# Questions for an antibody facing a Vibrio OmpR/PhoB-type domain

The target is an OmpR/PhoB-type domain-containing protein from Vibrio.

Target sequence: MNNEIYLGDLTLDTETRNITNKQGNKIHLRPHLFAVLCLLLENPGQPVPRKDIVSVCWDNQPMPTQALTNVVYYLRNVFIRLRVSNIKIVTIPRYGYTLFIIPNTDERDRLASEKHPKASTQQLSSAHSGE
Starting antibody, heavy and light variable chains: VH: EVQLQQSGPELVKPGASVKMSCKASGYILESSIQHWVKQKPGQGLEWIGYIFALLGVIKYNEKFKGKATLTSDKSSSTAYMELSSLTSEDSAVYYCARGSTMDYWGQGTLVTVSA VL: DIVMTQSPATLSVTPGDRVSLSCRASQSVSKYLHWYRQKSHESPRLLIKYISLRESGIPSRFSGSGSGSDFTLSINSVEPEDVGVYYCQNTYSDSLTFGSGTKLEIK

A model of the two together, with the target as the first chain:
């Protein structure tokens, strides 16, 4: 879709900045929260330095040391409220953050039942449900 | 797959303007940083600026303020750069590139400014 | 602006050689240093980001090292396909700058 990003069991709408789970539960994100999430999605599984996020999202403005930390805290709580376990933001101490995407619940359960590795993917991108 | 397809070569006269395009596929244009980079024939790379449309942020290298104008169109998934008041110093290949670390590049647009 | 100085300007090597390309910044750029390769008539390609993090699909013979203002791209065993111009880039400053490039060629 022109304005939708698929992120595990979540759908992100870049037009409305809504995040929707499989059950249709929807949470609206303010611009900075949505923007930070989008920047972390560029390279899933790879660390993104704090400075790169701040320089883009806060545009050289003096900012509280806590601003990015608070955004990450709120994003983690959004995933909890939407009952999503396949997306995690991990703090990389003294560096920044990494977003991990785990195979969805149905695929994880199927793979565990079959005891076969899934096809490898070099990049955990938000490339569409056709993984 | 992520791809950036740039518009074709331009032959333009001094003093004119040119607008080139960079069509994105495989990702959502406005949710990523879009850079533009200049390369004169046989020379190195020079950063022009970027646009991050999700936040309405546009940043320019000071050298290109007033020369380059960056825009994007969400409905067509296309980023644009317009160069104004062209001189022979503007003859170059211009690249678009995606992401904080420019992990995907377009094929380049050759601009030739000729009297 | 932070000036990125690369040396040597041209490096002529034999396949199998271990090579090192130098990049020096006019002031500290912390970890915000990236390396690109541009083959003849092609767009640049990201090789290494944040000093030492190899981009997906880049062979393990490429590695990056350094800190602050002095950086090195190493190629453990050069292959003919590695011919091209290598650029370092700073993203520490508000105005991103590239180095002047090192041309790698086969003898």
């Amino acid at each position: 879709m022109n304005n939708e990003i698929y992120l595990g069991d979540l759908t992100l709408d870049t037009e409305t900045r809504n995040i929707t789970n499989k059950q249709g539960n929807k949470i609206h994100l303010r611009p900075h929260l949505f923007a930070v999430l989008c920047l972390l999605l560029e390279n899933p599984g790879q660390p993104v330095p704090r400075k790169d996020i701040v320089s883009v999202c806060w545009d050289n403005q003096p900012m509280p040391t806590q601003a990015l930390t608070n955004v990450v805290y709120y994003l983690r709580n959004v995933f909890i409220r939407l009952r999503v376990s396949n997306i995690k933001i991990v703090t990389i101490p003294r560096y920044g953050y990494t977003l991990f995407i785990i195979p969805n619940t149905d695929e994880r359960d199927r793979l565990a039942s079959e005891k076969h590795p899934k096809a490898s993917t070099q990049q955990l991108s938000s490339a569409h449900s056709g993984e | 797959e992520v791809q950036l397809q740039q518009s074709g070569p331009e032959l333009v006269k001094p003093g004119a303007s040119v607008k080139m395009s960079c069509k994105a596929s495989g990702y959502i244009l406005e949710s990523s940083i879009q850079h533009w980079v200049k390369q004169k024939p046989g020379q190195g790379l020079e950063w022009i600026g970027y646009i991050f449309a999700l936040l309405g942020v546009i940043k320019y290298n000071e050298k290109f303020k007033g020369k380059a104008t960056l825009t994007s169109d969400k409905s067509s998934s296309t980023a644009y750069m317009e160069l104004s008041s062209l001189t022979s110093e503007d003859s170059a290949v211009y690249y678009c590139a995606r992401g904080s670390t420019m992990d995907y590049w377009g094929q380049g647009t050759l601009v030739t400014v000729s009297a | 602006d932070i000036v990125m100085t690369q040396s040597p300007a041209t490096l002529s090597v034999t396949p199998g050689d271990r090579v090192s390309l130098s990049c020096r910044a006019s002031q500290s750029v912390s970890k915000y240093l990236h390396w690109y390769r541009q083959k003849s008539h092609e767009s640049p390609r990201l090789l290494i980001k944040y000093i030492s993090l190899r981009e997906s699909g880049i062979p393990s013979r490429f590695s990056g090292s350094g800190s602050g203002s002095d950086f090195t791209l190493s190629i453990n065993s050069v292959e003919p396909e590695d011919v091209g111009v290598y650029y370092c880039q700073n993203t520490y400053s508000d105005s991103l700058t590239f180095g002047s490039g090192t041309k790698l060629e086969i003898k």

Every structure here is computed, and every verdict on binding rests on a predicted score for the interface, not on a measurement.

## Heavy Tyr50 and light Tyr32

What does an antibody lose when an aromatic side chain disappears? Counting sequentially along each chain, take Y50G, a substitution in the heavy chain's second binding loop. The starting design is the first incumbent, and its modelled pose is too uncertain to say what Tyr50 touches.

Prediction: the candidate is expected to bind worse, so the incumbent stays. Its pose is no clearer, so contacts cannot explain the result. Glycine does remove all of tyrosine's aromatic surface, which may matter.

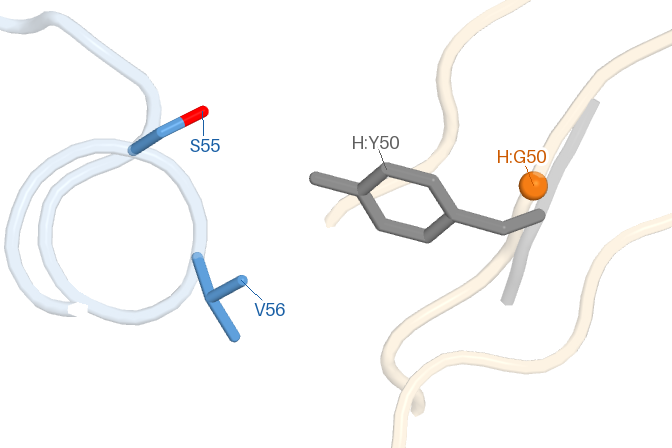
Close-up of heavy Y50G, with the old side chain in gray, the new one in orange and the target's Ser55 and Val56 in blue. Here and below, any dashes link polar atoms that lie close in one sampled model; the description keeps to bonds found in a majority of the models.

Can a single hydroxyl matter? Y32F, in the light chain's first loop, keeps the ring and drops the OH. Again, no reliable contacts can be assigned to the old residue.

Prediction: the modelled interaction gets stronger, and this candidate becomes the incumbent. Light Phe32 now lies against the target's Pro49, Lys51 and Asp52. A less polar ring probably suits the proline, though there is no earlier contact to compare.

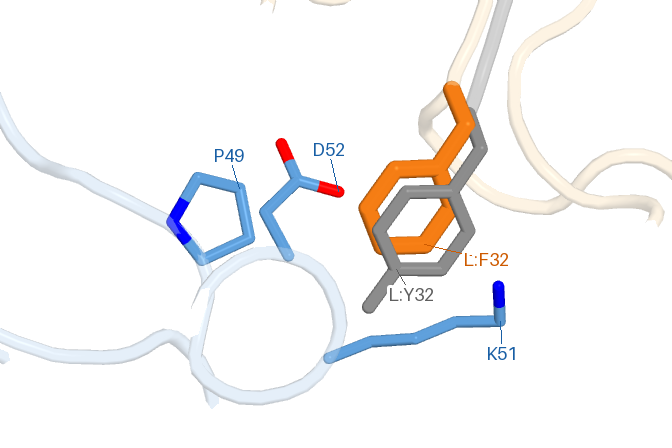
Close-up of light Y32F beside the target's Pro49, Lys51 and Asp52.

With a clearer pose in hand, what if heavy Tyr50 becomes glutamine, Y50Q? The tyrosine makes only slight contact with the target's Ser55 and Val56.

Prediction: affinity is expected to fall sharply, and the incumbent holds. The candidate has no reliable pose. Glutamine is polar and lacks the aromatic ring, a plausible handicap, but such light contacts do not account for so large a loss.

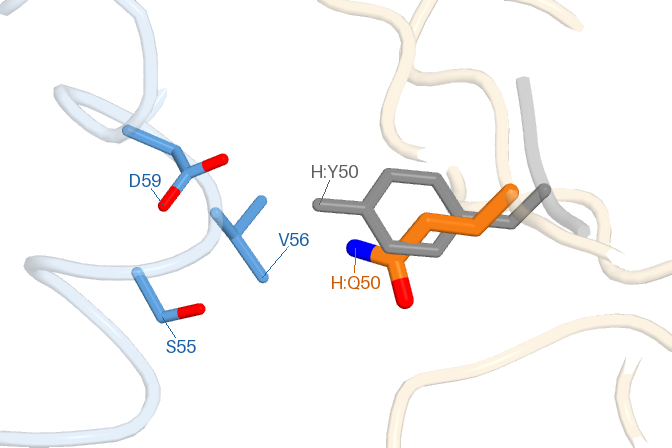
Close-up of heavy Y50Q near the target's Ser55, Val56 and Asp59.

## The third loops, heavy and light

Would a bulky ring serve better than a charge in the heavy chain's third loop? The substitution is D103Y. Heavy Asp103 only grazes the target's Asn43.

Prediction: the candidate is predicted to bind worse and is set aside. No dependable contacts can be read for Tyr103. Losing the negative charge may contribute, but the faint contact with Asn43 explains little.

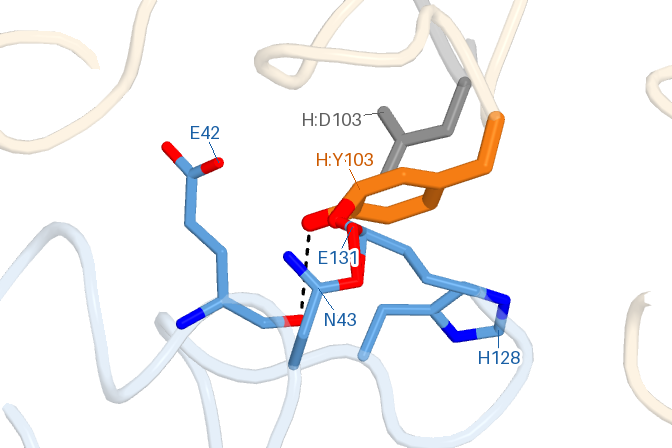
Close-up of heavy D103Y with the target's Asn43, Glu42, His128 and Glu131.

If removing a hydroxyl is reasonable at light position 32, is it also reasonable at 92? Y92F tests this in the light chain's third loop. Tyr92 rests against the target's Lys51 and hydrogen-bonds to it through its own backbone.

Prediction: the modelled interaction becomes much weaker, so the incumbent remains. The new pose is unreliable. The hydroxyl's polarity may be useful here, but the listed contacts do not show how, since a backbone bond does not need it.

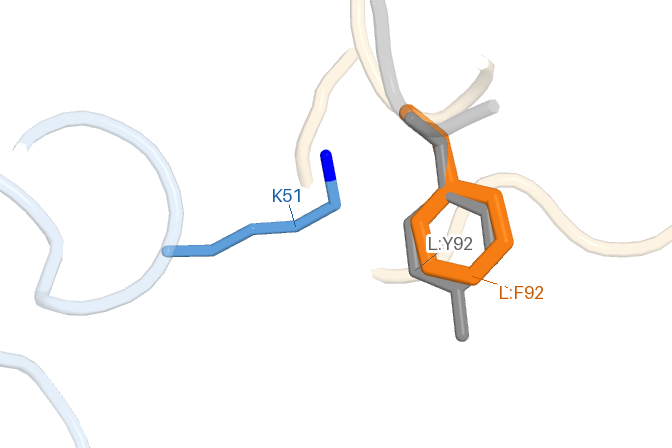
Close-up of light Y92F beside the target's Lys51.

## The heavy chain's first two loops

What does an apolar pocket make of a histidine? L55H changes the second heavy loop, where Leu55 sits against the target's Pro31, Ala35 and Cys57.

Prediction: binding is expected to be far worse, and the incumbent is kept. His55 has no dependable contacts. The likely reason is polarity: histidine is a poorer match than leucine for these mostly apolar neighbors.

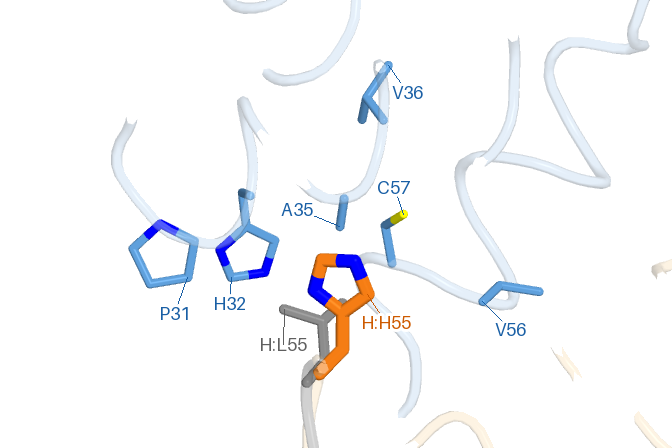
Close-up of heavy L55H, the variant laid onto the earlier design's pose, with the target's Pro31, His32, Ala35, Val36, Val56 and Cys57.

Is there room to enlarge a small residue? S31N acts in the first heavy loop, where Ser31 touches the target's Cys38.

Prediction: a large drop in affinity is expected, leaving the incumbent in place. No trustworthy pose emerges for Asn31. Its greater size may crowd a spot that accepts serine, though the model cannot confirm this.

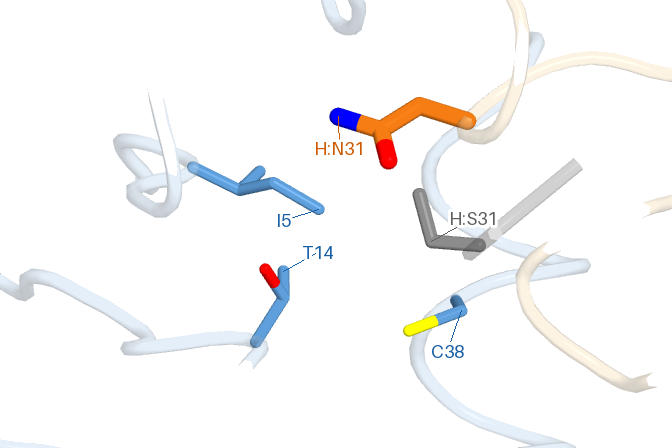
Close-up of heavy S31N with the target's Ile5, Thr14 and Cys38.

What if an apolar side chain is merely trimmed? I28V does so in the same loop. Ile28 contacts the target's Asn2, Asn3, Glu4, Ile5 and Thr14.

Prediction: the candidate is predicted to bind better and takes over as incumbent. Val28 keeps Ile5 and Thr14. Elsewhere, the backbone of heavy Ser75 gains a hydrogen bond to Asn2, while heavy Lys74 leaves Glu15. Valine stays apolar in a smaller form, which may ease the fit, but the contact list alone does not explain the gain.

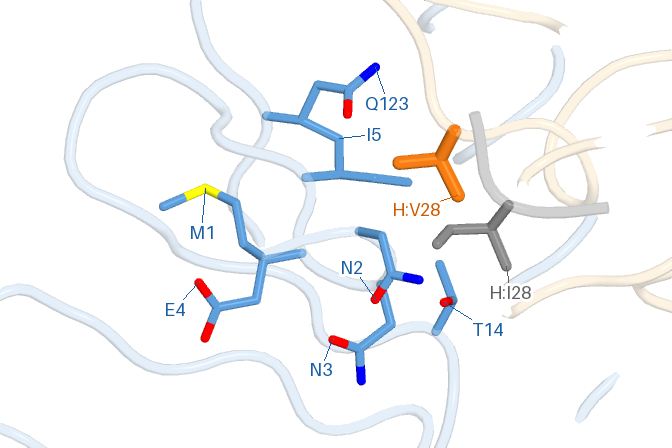
Close-up of heavy I28V with the target's Asn2, Asn3, Glu4, Ile5 and Thr14 among the residues drawn.

Can a charge find a partner at the edge of the second heavy loop? V57K replaces a valine that only brushes the target's Val56 and Asp59.

Prediction: the substitution is expected to enhance affinity, and the design carrying it is the new incumbent. Lys57 forms a salt bridge with Asp59, and its side chain hydrogen-bonds to the backbone of Ser55 and Val56. Heavy Lys59 gives up its own salt bridge with Asp59. Opposite charge is the likely advantage, even though one bridge replaces another.

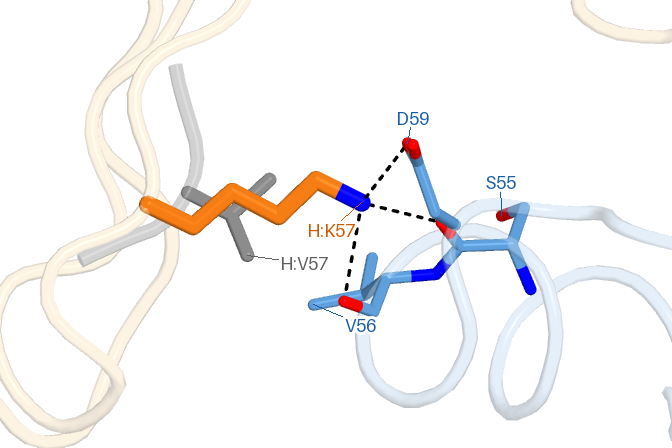
Close-up of heavy V57K with the target's Ser55, Val56 and Asp59.

## The light chain's loops, with returns to the heavy chain

Is a new hydrogen bond always worth having? L53Q, in the light chain's second loop, alters a leucine that barely meets the target's Pro47.

Prediction: the modelled interaction gets weaker, and the incumbent stands. Gln53 does gain a hydrogen bond to Tyr95. Perhaps the polar side chain costs more than that bond returns, but the contacts do not settle it.

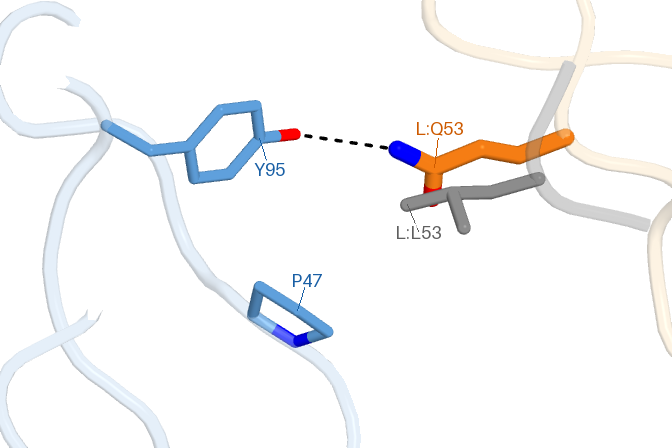
Close-up of light L53Q with the target's Pro47 and Tyr95.

What follows from two substitutions at once, heavy V28H / light Y92F? Val28 lies against the target's Asn2, Asn3, Ile5 and Thr14, while Tyr92 has its familiar packing and backbone bond at Lys51.

Prediction: the pair is predicted to bind worse, so it is not carried forward. His28 hydrogen-bonds to the backbone of Asn2 and Glu4 and still touches Ile5. Phe92 keeps both Lys51 contacts, light Thr91 adds a backbone bond there, and heavy Lys74 bonds to Asn3. Histidine's polarity may suit Ile5 poorly, but the blame cannot be divided between the two changes.

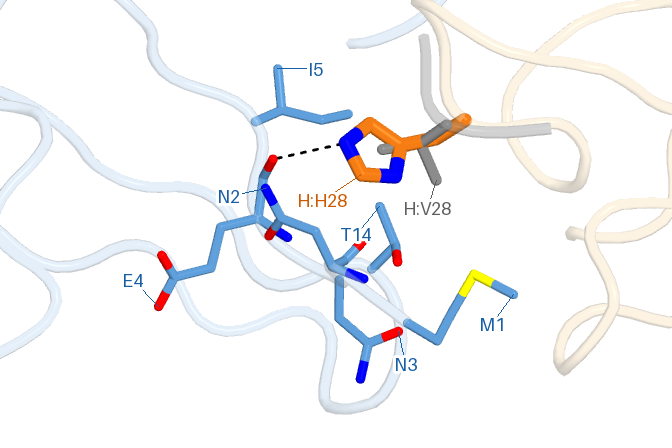
Close-up of heavy V28H with the target's Asn2, Asn3, Glu4, Ile5 and Thr14 among the residues drawn.

Does every leucine in the second heavy loop matter equally? L54Q tests the neighbor of Leu55. Leu54 packs against the target's Phe34, Ala35 and Cys38.

Prediction: affinity is expected to be about level, and the incumbent is retained. Gln54 keeps Phe34 and Ala35 but loses Cys38, while heavy Ser100 gains a hydrogen bond to Glu42. That bond may offset the lost apolar contact.

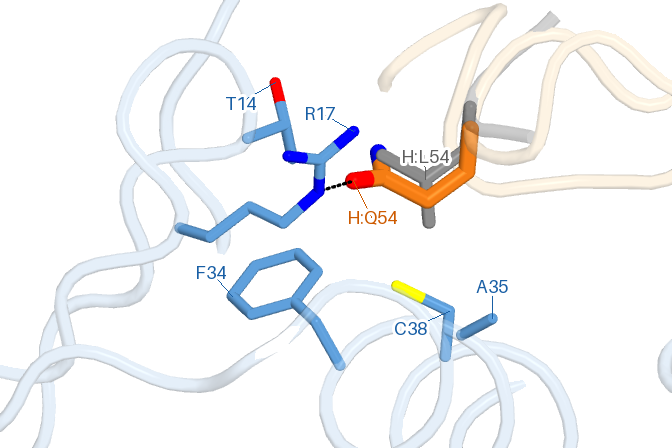
Close-up of heavy L54Q with the target's Phe34, Ala35 and Cys38 among the residues drawn.

How much is one peripheral hydrogen bond worth? D94P, in the third light loop, removes an aspartate bonded to the target's Asn60.

Prediction: hardly any change is expected, and the incumbent keeps its place. Pro94 has no lasting contact with the target, though light Lys31 now rests on Pro49. That new contact may compensate for the lost bond.

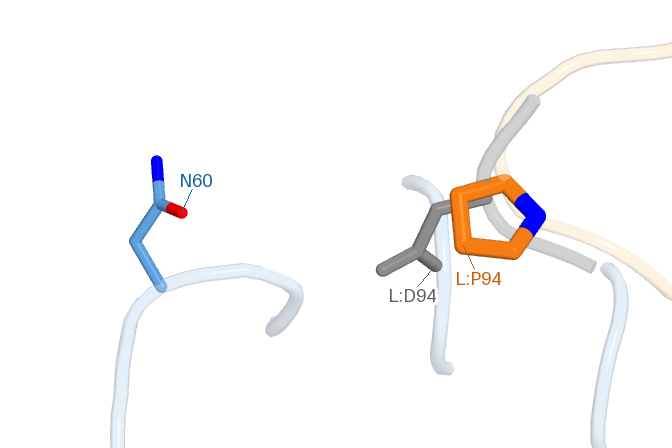
Close-up of light D94P with the target's Asn60.

Can a residue that touches nothing still matter? S30D, in the first light loop, replaces a serine with no steady contact to the target.

Prediction: the candidate is expected to bind better and becomes the incumbent. Asp30 makes no steady contact either. Light Lys31 again meets Pro49, but the same contact accompanies no gain with D94P, so the cause remains open.

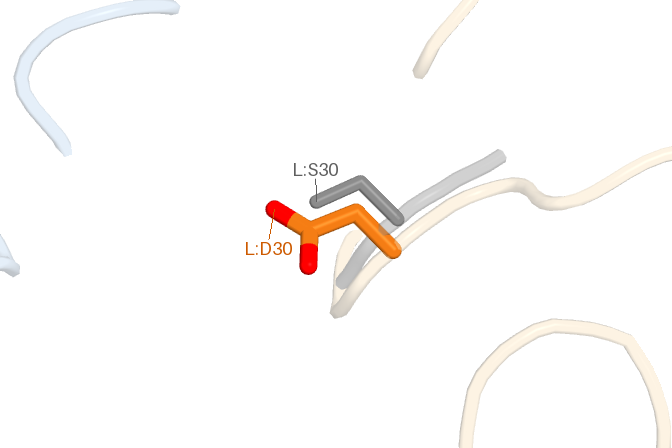
Close-up of light S30D, where no target residue is close enough to be drawn.

## Charge and bulk on the heavy chain

What happens when two charged side chains become neutral, as in heavy E30T / K57Q? Glu30 packs on the target's Thr14 and hydrogen-bonds to it. Lys57 holds its salt bridge with Asp59 and its bonds to the backbone of Ser55 and Val56.

Prediction: the modelled interaction weakens greatly, and the incumbent survives. Thr30 has no steady contact, and Gln57 retains only the bond to Val56. Heavy Lys74 gains a bond to Thr14, but Val28, Phe52 and Leu54 lose contacts with Asn2, Leu39 and Cys38 respectively. Neutral glutamine cannot form the salt bridge, a likely part of the loss, though the pair hides each share.

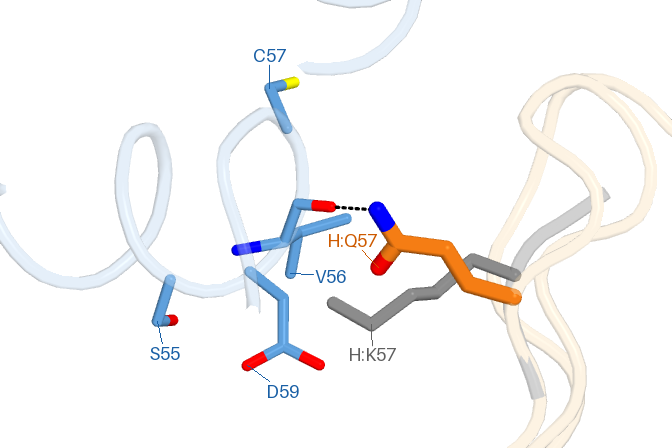
Close-up of heavy K57Q with the target's Ser55, Val56, Cys57 and Asp59.

Can apolar bulk be rearranged to advantage with heavy I33L / S100L? Ile33 packs on the target's Leu39 and Val56, while Ser100 has only faint contact with Glu42 and Asp52.

Prediction: the pair is predicted to bind better and is carried forward. Leu33 keeps Val56, and Leu100 reaches Leu39 and Asp52 while its backbone bonds to Glu42. Val28 also touches Glu4, although heavy Asp103 now sits near the like-charged Glu42. Added apolar contact at Leu39 is a plausible benefit, but neither change is tested alone.

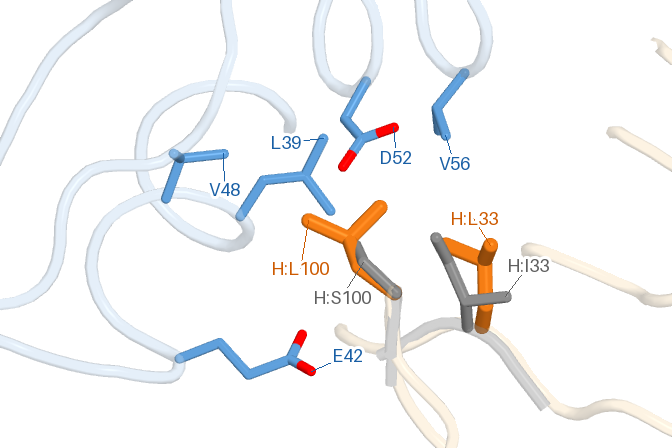
Close-up of heavy S100L and I33L with the target's Leu39, Glu42, Val48, Asp52 and Val56.

## What this target asks of a binder

The last incumbent is the overall best, predicted to bind far better than the starting design.

Final antibody, heavy and light variable chains: VH: EVQLQQSGPELVKPGASVKMSCKASGYVLESSLQHWVKQKPGQGLEWIGYIFALLGKIKYNEKFKGKATLTSDKSSSTAYMELSSLTSEDSAVYYCARGLTMDYWGQGTLVTVSA VL: DIVMTQSPATLSVTPGDRVSLSCRASQSVDKFLHWYRQKSHESPRLLIKYISLRESGIPSRFSGSGSGSDFTLSINSVEPEDVGVYYCQNTYSDSLTFGSGTKLEIK

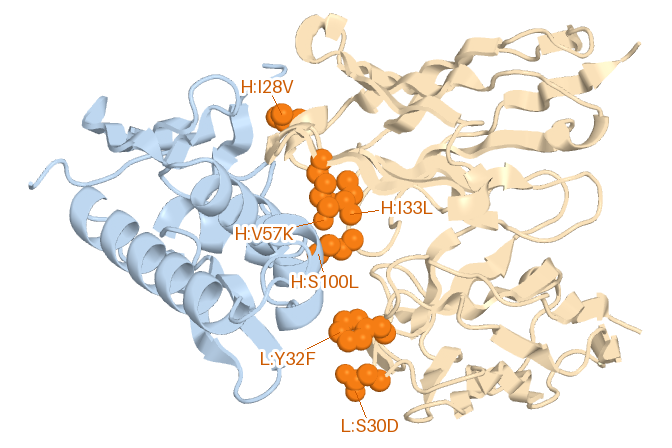
The whole final complex, with the target in pale blue, the binder in pale orange and the side chains that differ from the start as orange spheres.

The predictions favor an apolar heavy-chain center. Leu55 belongs against Pro31, Ala35 and Cys57, where histidine fares far worse. Leu54 is more forgiving, since glutamine does about as well. Valine suits position 28 better than isoleucine; histidine there is doubtful, having been tried only in a losing pair. Leucines at 33 and 100 are favored together. Serine at 31 should stay small, and Tyr50 should stay aromatic, though its contacts do not explain why.

Charge helps where it meets its opposite. Heavy Lys57 pairs with Asp59, and in the final model heavy Asp103 pairs with Lys118, despite nearby Glu42. Glu30 bonds to Thr14, but its separate value is untested.

On the light chain, phenylalanine is favored at 32, beside Pro49, Lys51 and Asp52, whereas tyrosine is favored at 92, beside Lys51. Leucine is preferred to glutamine at 53, aspartate helps at 30 for unclear reasons, and 94 tolerates either aspartate or proline.

The main things to avoid are polar replacements in the apolar center, extra bulk at heavy 31 and loss of the positive charge facing Asp59. A new hydrogen bond alone does not promise stronger predicted binding.